The target was the bacterial transcriptional regulator MntR.

Target sequence: MFESGEMYLETILILKKRNSLVRSIDIATELNFSKPSVSRAVGILKDDGYITVDASGAIELTDTGKEVAKYVYEKHKTLTQFFIEIAKVSPETAEEDACRIEHVISDETFQSLKRILEEKKI

Starting nanobody, numbered sequentially along its chain: EVQLVESGGGLVQAGGSLRLSCAASGFNVSAEAMYWYRQAPGKEREWVAAILLGDLIEYADSVKGRFTISRDNSKNTVYLQMNSLKPEDTAVYYCNVRRRVGSYGFVSYWGQGTQVTVSS

This is the structural model for those sequences.
């Protein structure tokens, strides 16, 4: 999965929590990306089996797409919590750093950080 | 364009309550981390509350237990319910969002603020 692909899947997951209807324009607005770039990425994600797009342009996550999106979303939340609670970073810096790091952190490192966070919180 | 408009400030007696609103446009409040800050006269702007991605909620120690942040997605609005107000809570309250710019950057957007004055 390319790095920006995870951003798209996570964004679709978040938007679907609030709205039954998500289209490419909703993603473009949320990510502040151009419509042509979003259209291309949506096409790739569809072809790779992470989303479906119906005749009206409505986007749904496949089971595979949901698994990826949920894991990225978990990384986002866990990294943000770790930075705030363990590293004592301000919430705004923690959120921004989590947004950057969630796509590039190795699974081993993430699971280790998650374990540390869980142990400190008892 | 991104805009944030705070409202709901005013004069209140110590022990009272106020509810601040931050009406947002140009983005979805539920898809972004949203923040409340405050600035008392002669002091640095300080963070008060955050509703983060995944509905993670954090408060500054000085307001924990008294303030509640929430949002209404249908109105694209974030709220700060302030209970048990103290004179020390007197400040201009600001709503804030940070939006991605390029691969690695973020830009802050601020409202104009709403004055909260707590008399003893």
């Amino acid at each position: 999965m390319f790095e920006s692909g995870e951003m798209y899947l996570e964004t679709i997951l978040i938007l679907k929590k609030r709205n039954s209807l998500v289209r490419s324009i909703d993603i473009a607005t949320e990510l502040n990306f151009s419509k042509p770039s979003v259209s291309r990425a949506v096409g790739i994600l569809k072809d790779d089996g992470y989303i479906t797009v119906d005749a009206s342009g409505a986007i749904e996550l496949t089971d595979t797409g949901k698994e990826v999106a949920k894991y990225v979303y978990e990384k986002h939340k866990t990294l943000t919590q770790f930075f705030i609670e363990i590293a004592k970073v301000s919430p705004e810096t923690a959120e921004e750093d989590a947004c950057r790091i969630e796509h590039v952190i190795s699974d081993e490192t993430f699971q280790s950080l998650k374990r540390i966070l869980e142990e400190k919180k008892i | 364009e991104v805009q944030l408009v705070e409202s709901g400030g005013g004069l209140v007696q110590a022990g009272g309550s106020l509810r601040l609103s931050c009406a947002a446009s140009g983005f979805n409040v539920s898809a972004e981390a949203m923040y409340w800050y405050r600035q008392a006269p002669g002091k640095e702007r300080e963070w008060v509350a955050a509703i983060l991605l995944g509905d993670l909620i954090e408060y500054a120690d000085s307001v924990k237990g008294r303030f509640t942040i929430s949002r209404d997605n249908s109105k694209n609005t974030v709220y700060l319910q302030m209970n048990s107000l103290k004179p020390e809570d007197t400040a201009v309250y600001y709503c804030n969002v940070r939006r991605r710019v390029g691969s690695y950057g973020f830009v802050s957007y601020w409202g104009q603020g709403t004055q909260v004055t707590v008399s003893s």

Every structure and binding outcome here is a prediction, with no experimental measurement behind it.

## Design 1: neighbours in CDR3

The pair p.Gly105Ser/p.Phe106Tyr was predicted to be binding-neutral. Binder position 105 made no lasting contact as either glycine or serine. Phe106 had rested against target Glu96, Cys99 and Arg100, and tyrosine kept the contacts with Glu96 and Arg100, suggesting that either ring could serve. Elsewhere, binder Leu53 met target Tyr73, and binder Tyr104 gained a hydrogen bond to target Glu3. The starting nanobody remained the incumbent, the best design so far.

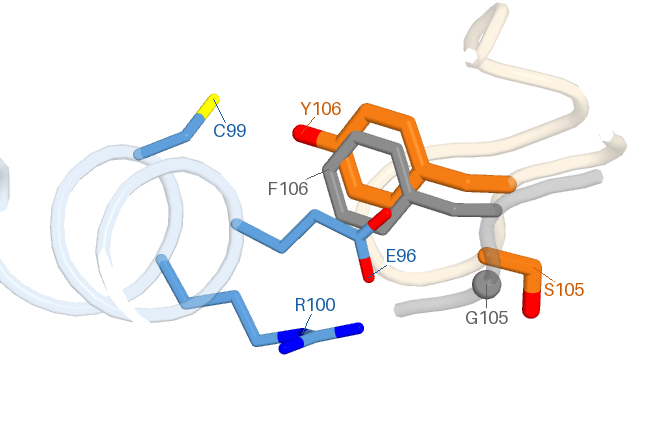
The p.Gly105Ser/p.Phe106Tyr site, with old side chains in gray, new ones in orange, and target Glu96, Cys99 and Arg100 in blue. Only one of the repeated predictions is pictured each time, with dashes for its possible hydrogen bonds; the text goes by what most predictions agree on, which may be fewer bonds.

## Design 2: positions 32 and 102

Predicted binding with p.Glu32Gln/p.Gly102Glu improved. In CDR1, Glu32 had sat close to target Glu30, placing two negative charges together. Glutamine, similar in size but uncharged, formed a hydrogen bond with that residue instead. In CDR3, the new Glu102 only grazed target Phe33. Relief of repulsion seemed the likelier explanation, although this design did not separate the substitutions. Both were carried forward in the new incumbent.

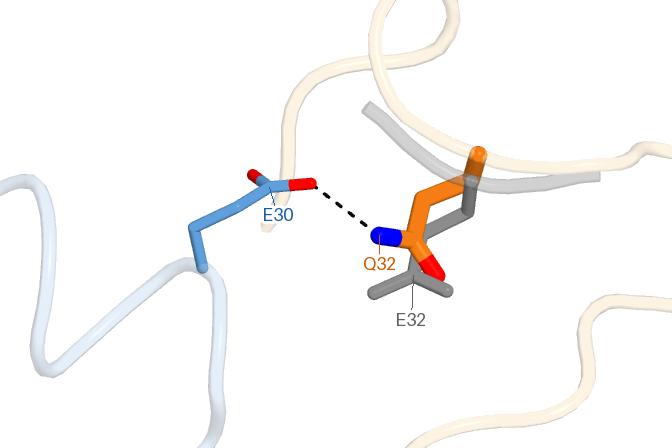
The p.Glu32Gln substitution beside target Glu30.

## Design 3: position 100 in CDR3

Relative to the incumbent, p.Arg100Ala made the nanobody a poorer predicted binder of MntR. The binder's Arg100 had lain against target Met7, Leu31 and Phe33, with a backbone hydrogen bond to target Asn32. Alanine merely brushed Leu31 and Asn32. Arginine has a long hydrocarbon stem as well as a charge, and removing it probably uncovered this hydrophobic patch. New contacts from binder Asn28 to target Arg18 and Glu30 did not compensate, and arginine stayed.

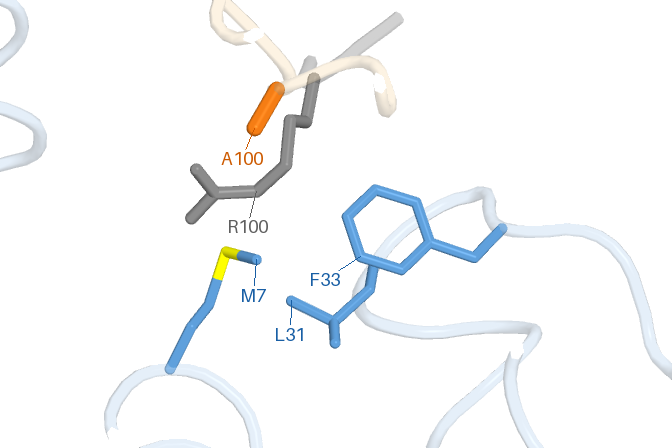
The p.Arg100Ala substitution with target Met7, Leu31 and Phe33.

## Design 4: position 35 in CDR1

The substitution p.Tyr35Arg was a large loss for predicted binding. Tyrosine had packed against target Pro91 and Glu92, whereas arginine kept only Glu92. A positive charge beside glutamate can look attractive, but aromatic rings fit well against proline, and a flexible side chain apparently could not replace that fit. The incumbent kept Tyr35.

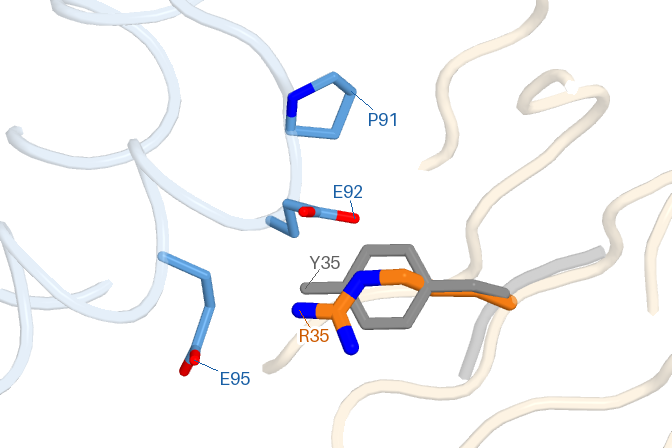
The p.Tyr35Arg substitution with target Pro91, Glu92 and Glu95.

## Design 5: two phenylalanines

Modelled binding with p.Asn28Phe/p.Leu56Phe held about level. In CDR1, Asn28 had been in marginal contact with target Leu15 and Glu30, and phenylalanine settled against Leu15. In CDR2, position 56 leaned on target Gln81 before and after. The extra aromatic surface brought no evident net benefit, and neither substitution was kept.

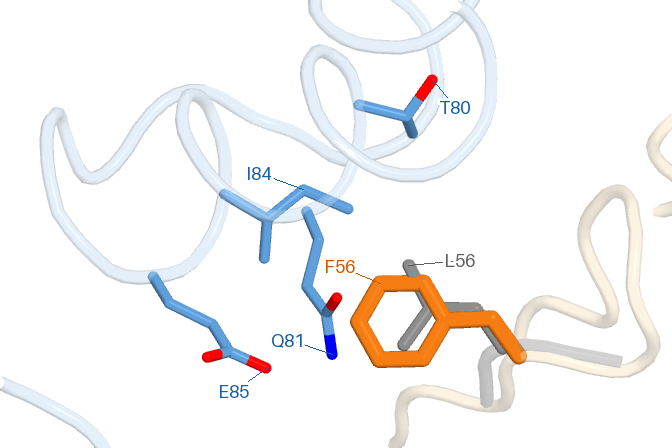
The p.Leu56Phe substitution with target Thr80, Gln81, Ile84 and Glu85.

## Design 6: position 104 in CDR3

Compared with the incumbent, p.Tyr104Glu gave a roughly equivalent predicted binder. Tyrosine had contacted target Met7, Arg100 and His103, with a backbone hydrogen bond to that arginine. Glutamate had no steady partner, although binder Glu102 now rested on target Phe33. The contacts did not readily explain why so much could be given up: a residue that looks busy may still be replaceable. The incumbent stood.

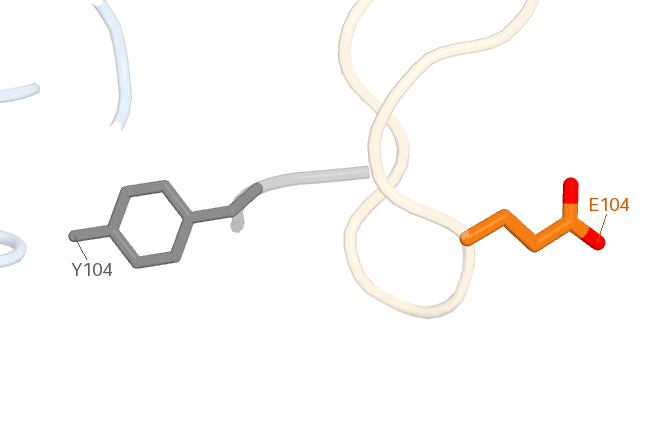
The p.Tyr104Glu substitution, with the old binder laid onto the new pose and no target residue near enough to draw.

## Design 7: glutamine at position 35

The substitution p.Tyr35Gln was a large computed loss for binding. Where the tyrosine ring had covered target Pro91 and Glu92, glutamine scarcely reached either. Binder Asn28 and Gln32 gained hydrogen bonds to target Glu30 without making up the difference. Since an uncharged replacement also fared badly, the missing ring seemed a better explanation than charge at this position. The substitution was discarded.

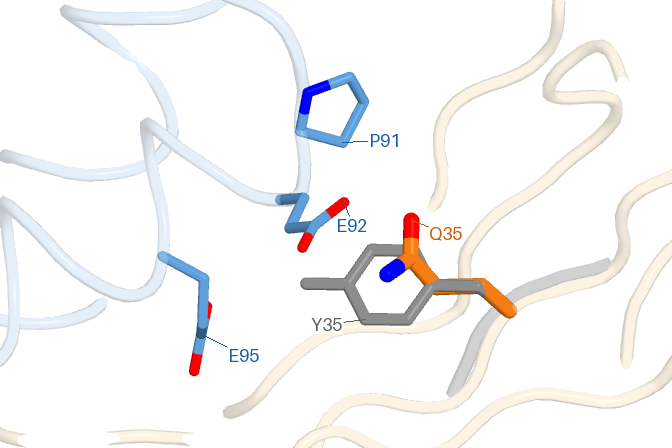
The p.Tyr35Gln substitution with target Pro91, Glu92 and Glu95.

## Design 8: positions 28 and 102

Binding with p.Asn28Arg/p.Glu102Gly was predicted to hold. Arg28 exchanged asparagine's faint contacts for a hydrogen bond to target Asn19 and a backbone hydrogen bond to target Glu30. Binder position 102 only skimmed target Phe33 either way. That glycine could return hinted that Gln32 had mattered more in design 2, though Arg28 might have masked a cost. The incumbent was unchanged.

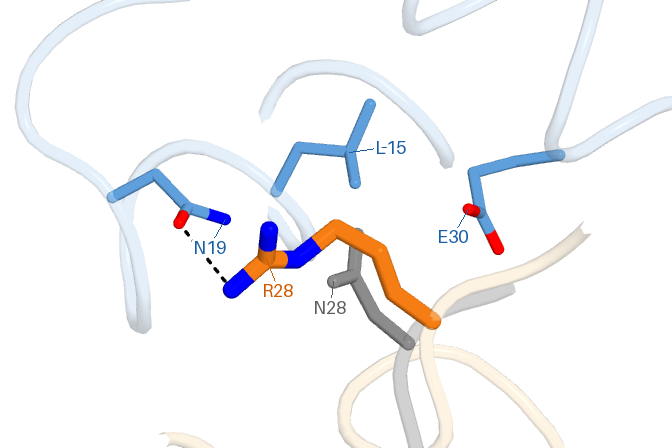
The p.Asn28Arg substitution with target Leu15, Asn19 and Glu30.

## Design 9: asparagine at position 106

Against the incumbent, p.Phe106Asn made the nanobody a poorer binder in the prediction. Phenylalanine had spanned target Glu96, Cys99 and Arg100, while the smaller, polar asparagine reached only Glu96. Binder Arg100 also lost target Met7, and binder Tyr104 lost its backbone hydrogen bond, although binder Glu102 gained packing with target Phe33. The ring may therefore have both covered the target helix and steadied CDR3. Phe106 was retained.

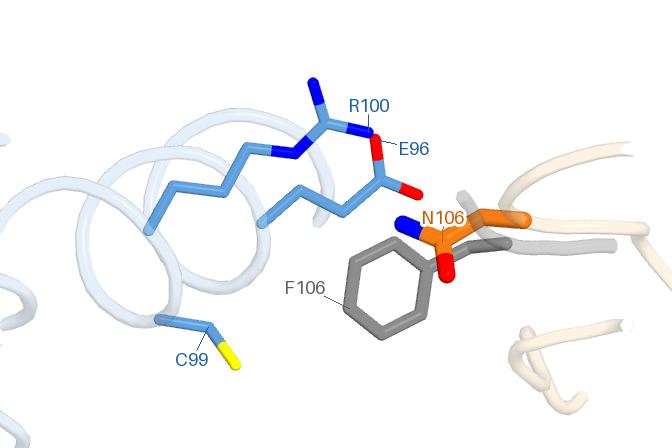
The p.Phe106Asn substitution with target Glu96, Cys99 and Arg100.

## Design 10: positions 56 and 106

The pair p.Leu56Ile/p.Phe106Trp was computed to be binding-neutral. Isoleucine touched target Lys77 and Thr80 in addition to leucine's partner, Gln81. Tryptophan covered target Glu96, Cys99 and Arg100, just as phenylalanine had. Together with designs 1 and 9, this suggested that binder position 106 favored an aromatic ring without much preference among them. Neither substitution was adopted.

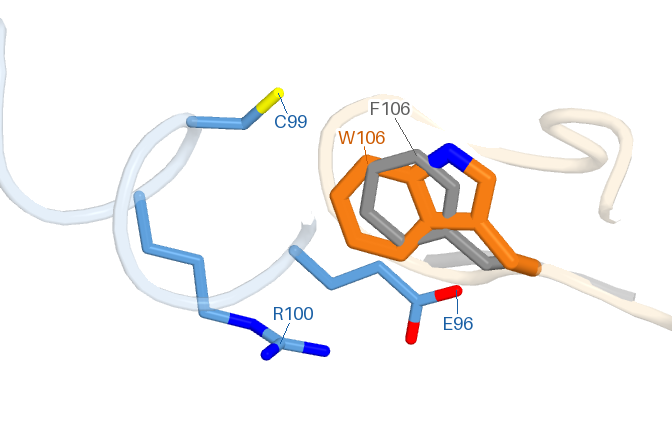
The p.Phe106Trp substitution with target Glu96, Cys99 and Arg100.

## Design 11: position 52 in CDR2

Predicted binding with p.Leu52Lys worsened sharply. Leucine had made only glancing contact with target Thr80, Ile84 and Glu95, yet with lysine the nanobody could not be placed reliably on the target. There were thus no trustworthy new contacts to explain the result. Perhaps leucine supported the loop, or occupied a space too sheltered for a charge. It stayed in the incumbent.

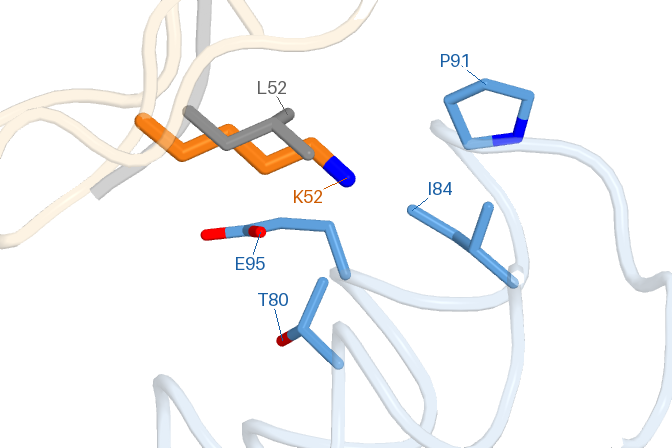
The p.Leu52Lys substitution with target Thr80, Ile84, Pro91 and Glu95.

## Design 12: two tyrosines

Relative to the incumbent, p.Tyr35Ser/p.Tyr104Arg produced a far poorer predicted binder. Tyr35 had lain on target Pro91 and Glu92, and Tyr104 on target Met7, Arg100 and His103, but the new complex was too uncertain to interpret. Earlier single substitutions pointed to the loss of Tyr35, although a cost from arginine near the target's own Arg100 could not be excluded. Both tyrosines were kept.

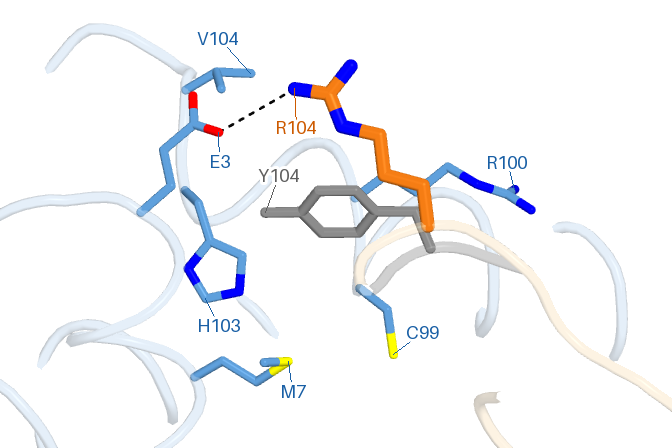
The p.Tyr104Arg substitution with target Glu3, Met7, Cys99, Arg100, His103 and Val104.

## Design 13: two serines

The pair p.Ser30Ala/p.Ser103Phe was neutral for predicted binding. In CDR1, alanine preserved serine's contact with target Arg18. In CDR3, Ser103 had hardly met target Met7 and Phe33, whereas phenylalanine packed against target Ser4 and Met7. Meanwhile, target Glu30 lost its hydrogen bond with binder Gln32 and gained hydrogen bonds and packing with binder Asn28. These shifts may have balanced out, and the incumbent remained.

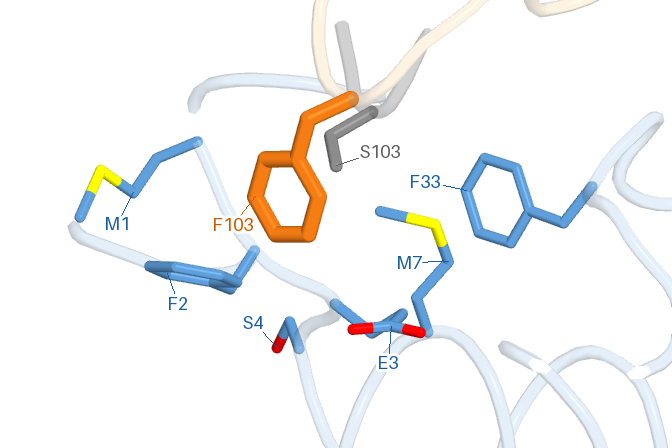
The p.Ser103Phe substitution with target residues including Ser4, Met7 and Phe33.

## Design 14: position 31 in CDR1

Modelled binding with p.Ala31Arg worsened. Alanine had sat against target Glu30, and arginine kept that contact while adding target Ile14 and Leu15, so the contacts alone did not explain the loss. One possibility was that a bulky, positive side chain sat poorly beside those hydrophobic residues and the nearby target Arg18. Alanine was retained.

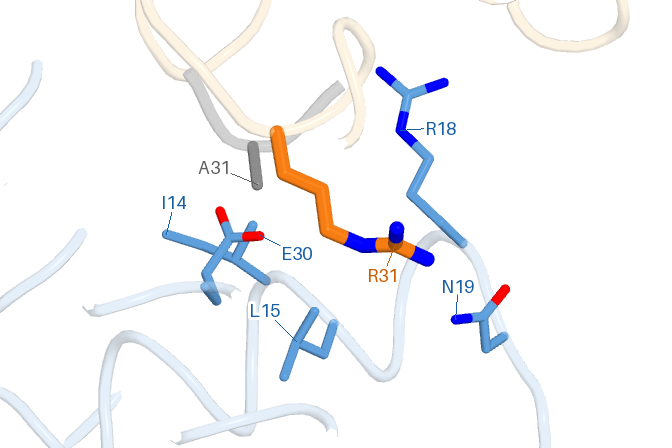
The p.Ala31Arg substitution with target Ile14, Leu15, Arg18, Asn19 and Glu30.

## Design 15: position 99 in CDR3

Compared with the incumbent, p.Arg99Ile made the nanobody a poorer predicted binder. Arginine had donated hydrogen bonds to the backbone of target Thr29 and Glu30. Isoleucine's side chain cannot do so, and it only grazed target Asn32. Binder Arg100 also lost its backbone hydrogen bond to Asn32, suggesting that Arg99 had helped to position its neighbour. A new hydrogen bond from binder Asn28 to target Glu30 did not offset this, and the substitution was dropped.

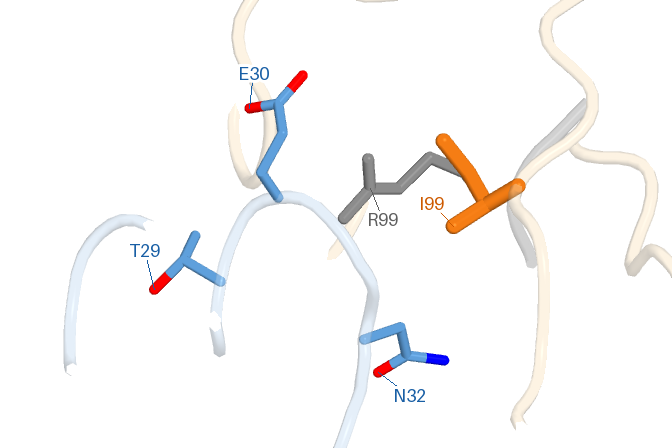
The p.Arg99Ile substitution with target Thr29, Glu30 and Asn32.

## Design 16: position 58 in CDR2

The substitution p.Glu58Tyr was a predicted gain for binding. Glutamate had touched target Ile84 while holding its negative charge near target Glu85. Tyrosine packed against both and formed a hydrogen bond to Glu85, plausibly replacing repulsion with a ring and hydroxyl suited to this mixed surface. Elsewhere, target Glu30 gained a backbone hydrogen bond from binder Asn28 and lost its packing with binder Ala31. This design became the incumbent.

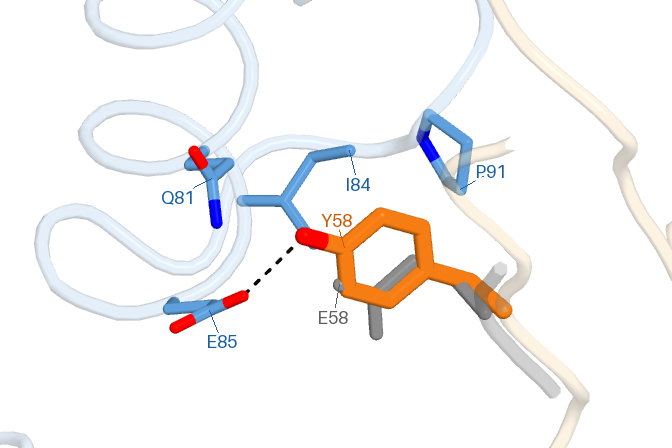
The p.Glu58Tyr substitution with target Gln81, Ile84, Glu85 and Pro91.

## What MntR wants from a binder

The best design overall carried p.Glu32Gln/p.Glu58Tyr/p.Gly102Glu. It was predicted to bind far better than the starting nanobody, with moderate confidence in the modelled interface.

Final sequence: EVQLVESGGGLVQAGGSLRLSCAASGFNVSAQAMYWYRQAPGKEREWVAAILLGDLIYYADSVKGRFTISRDNSKNTVYLQMNSLKPEDTAVYYCNVRRRVESYGFVSYWGQGTQVTVSS

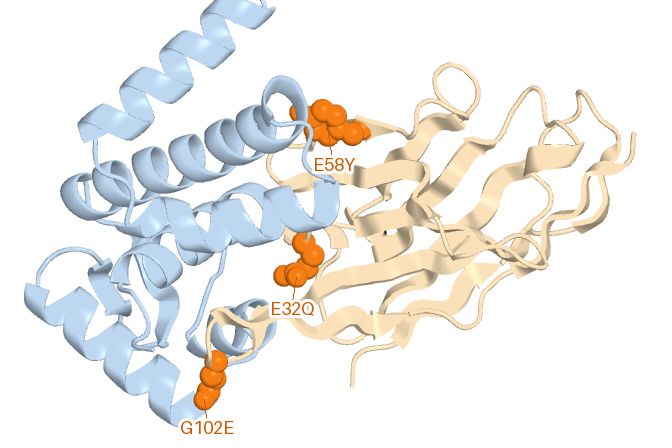
The whole final complex, with the target in pale blue, the binder in pale orange, and side chains that differ from the start as orange spheres.

The predictions favored tyrosine at binder position 35, against target Pro91 and Glu92, and an aromatic ring at 106, across target Glu96 and Arg100. They also favored arginine at binder positions 99 and 100, the first bonding to the target backbone and the second covering target Met7 and Phe33. Leucine at 52 and a small alanine at 31 were preferred to the long, positive side chains tried there.

Both predicted gains removed a binder glutamate from beside a target glutamate. Uncharged hydrogen-bonding residues were favored instead: tyrosine at 58 and, less certainly because it was never tested alone, glutamine at 32. Binder positions 28, 30, 56 and 102 to 105 tolerated some substitutions, mostly tested in pairs, and added contacts there did not reliably help.

On these predictions, a binder should avoid facing target Glu30 or Glu85 with a negative charge, putting a long positive side chain at 31 or 52, shortening the arginines at 99 and 100, or giving up the rings at 35 and 106.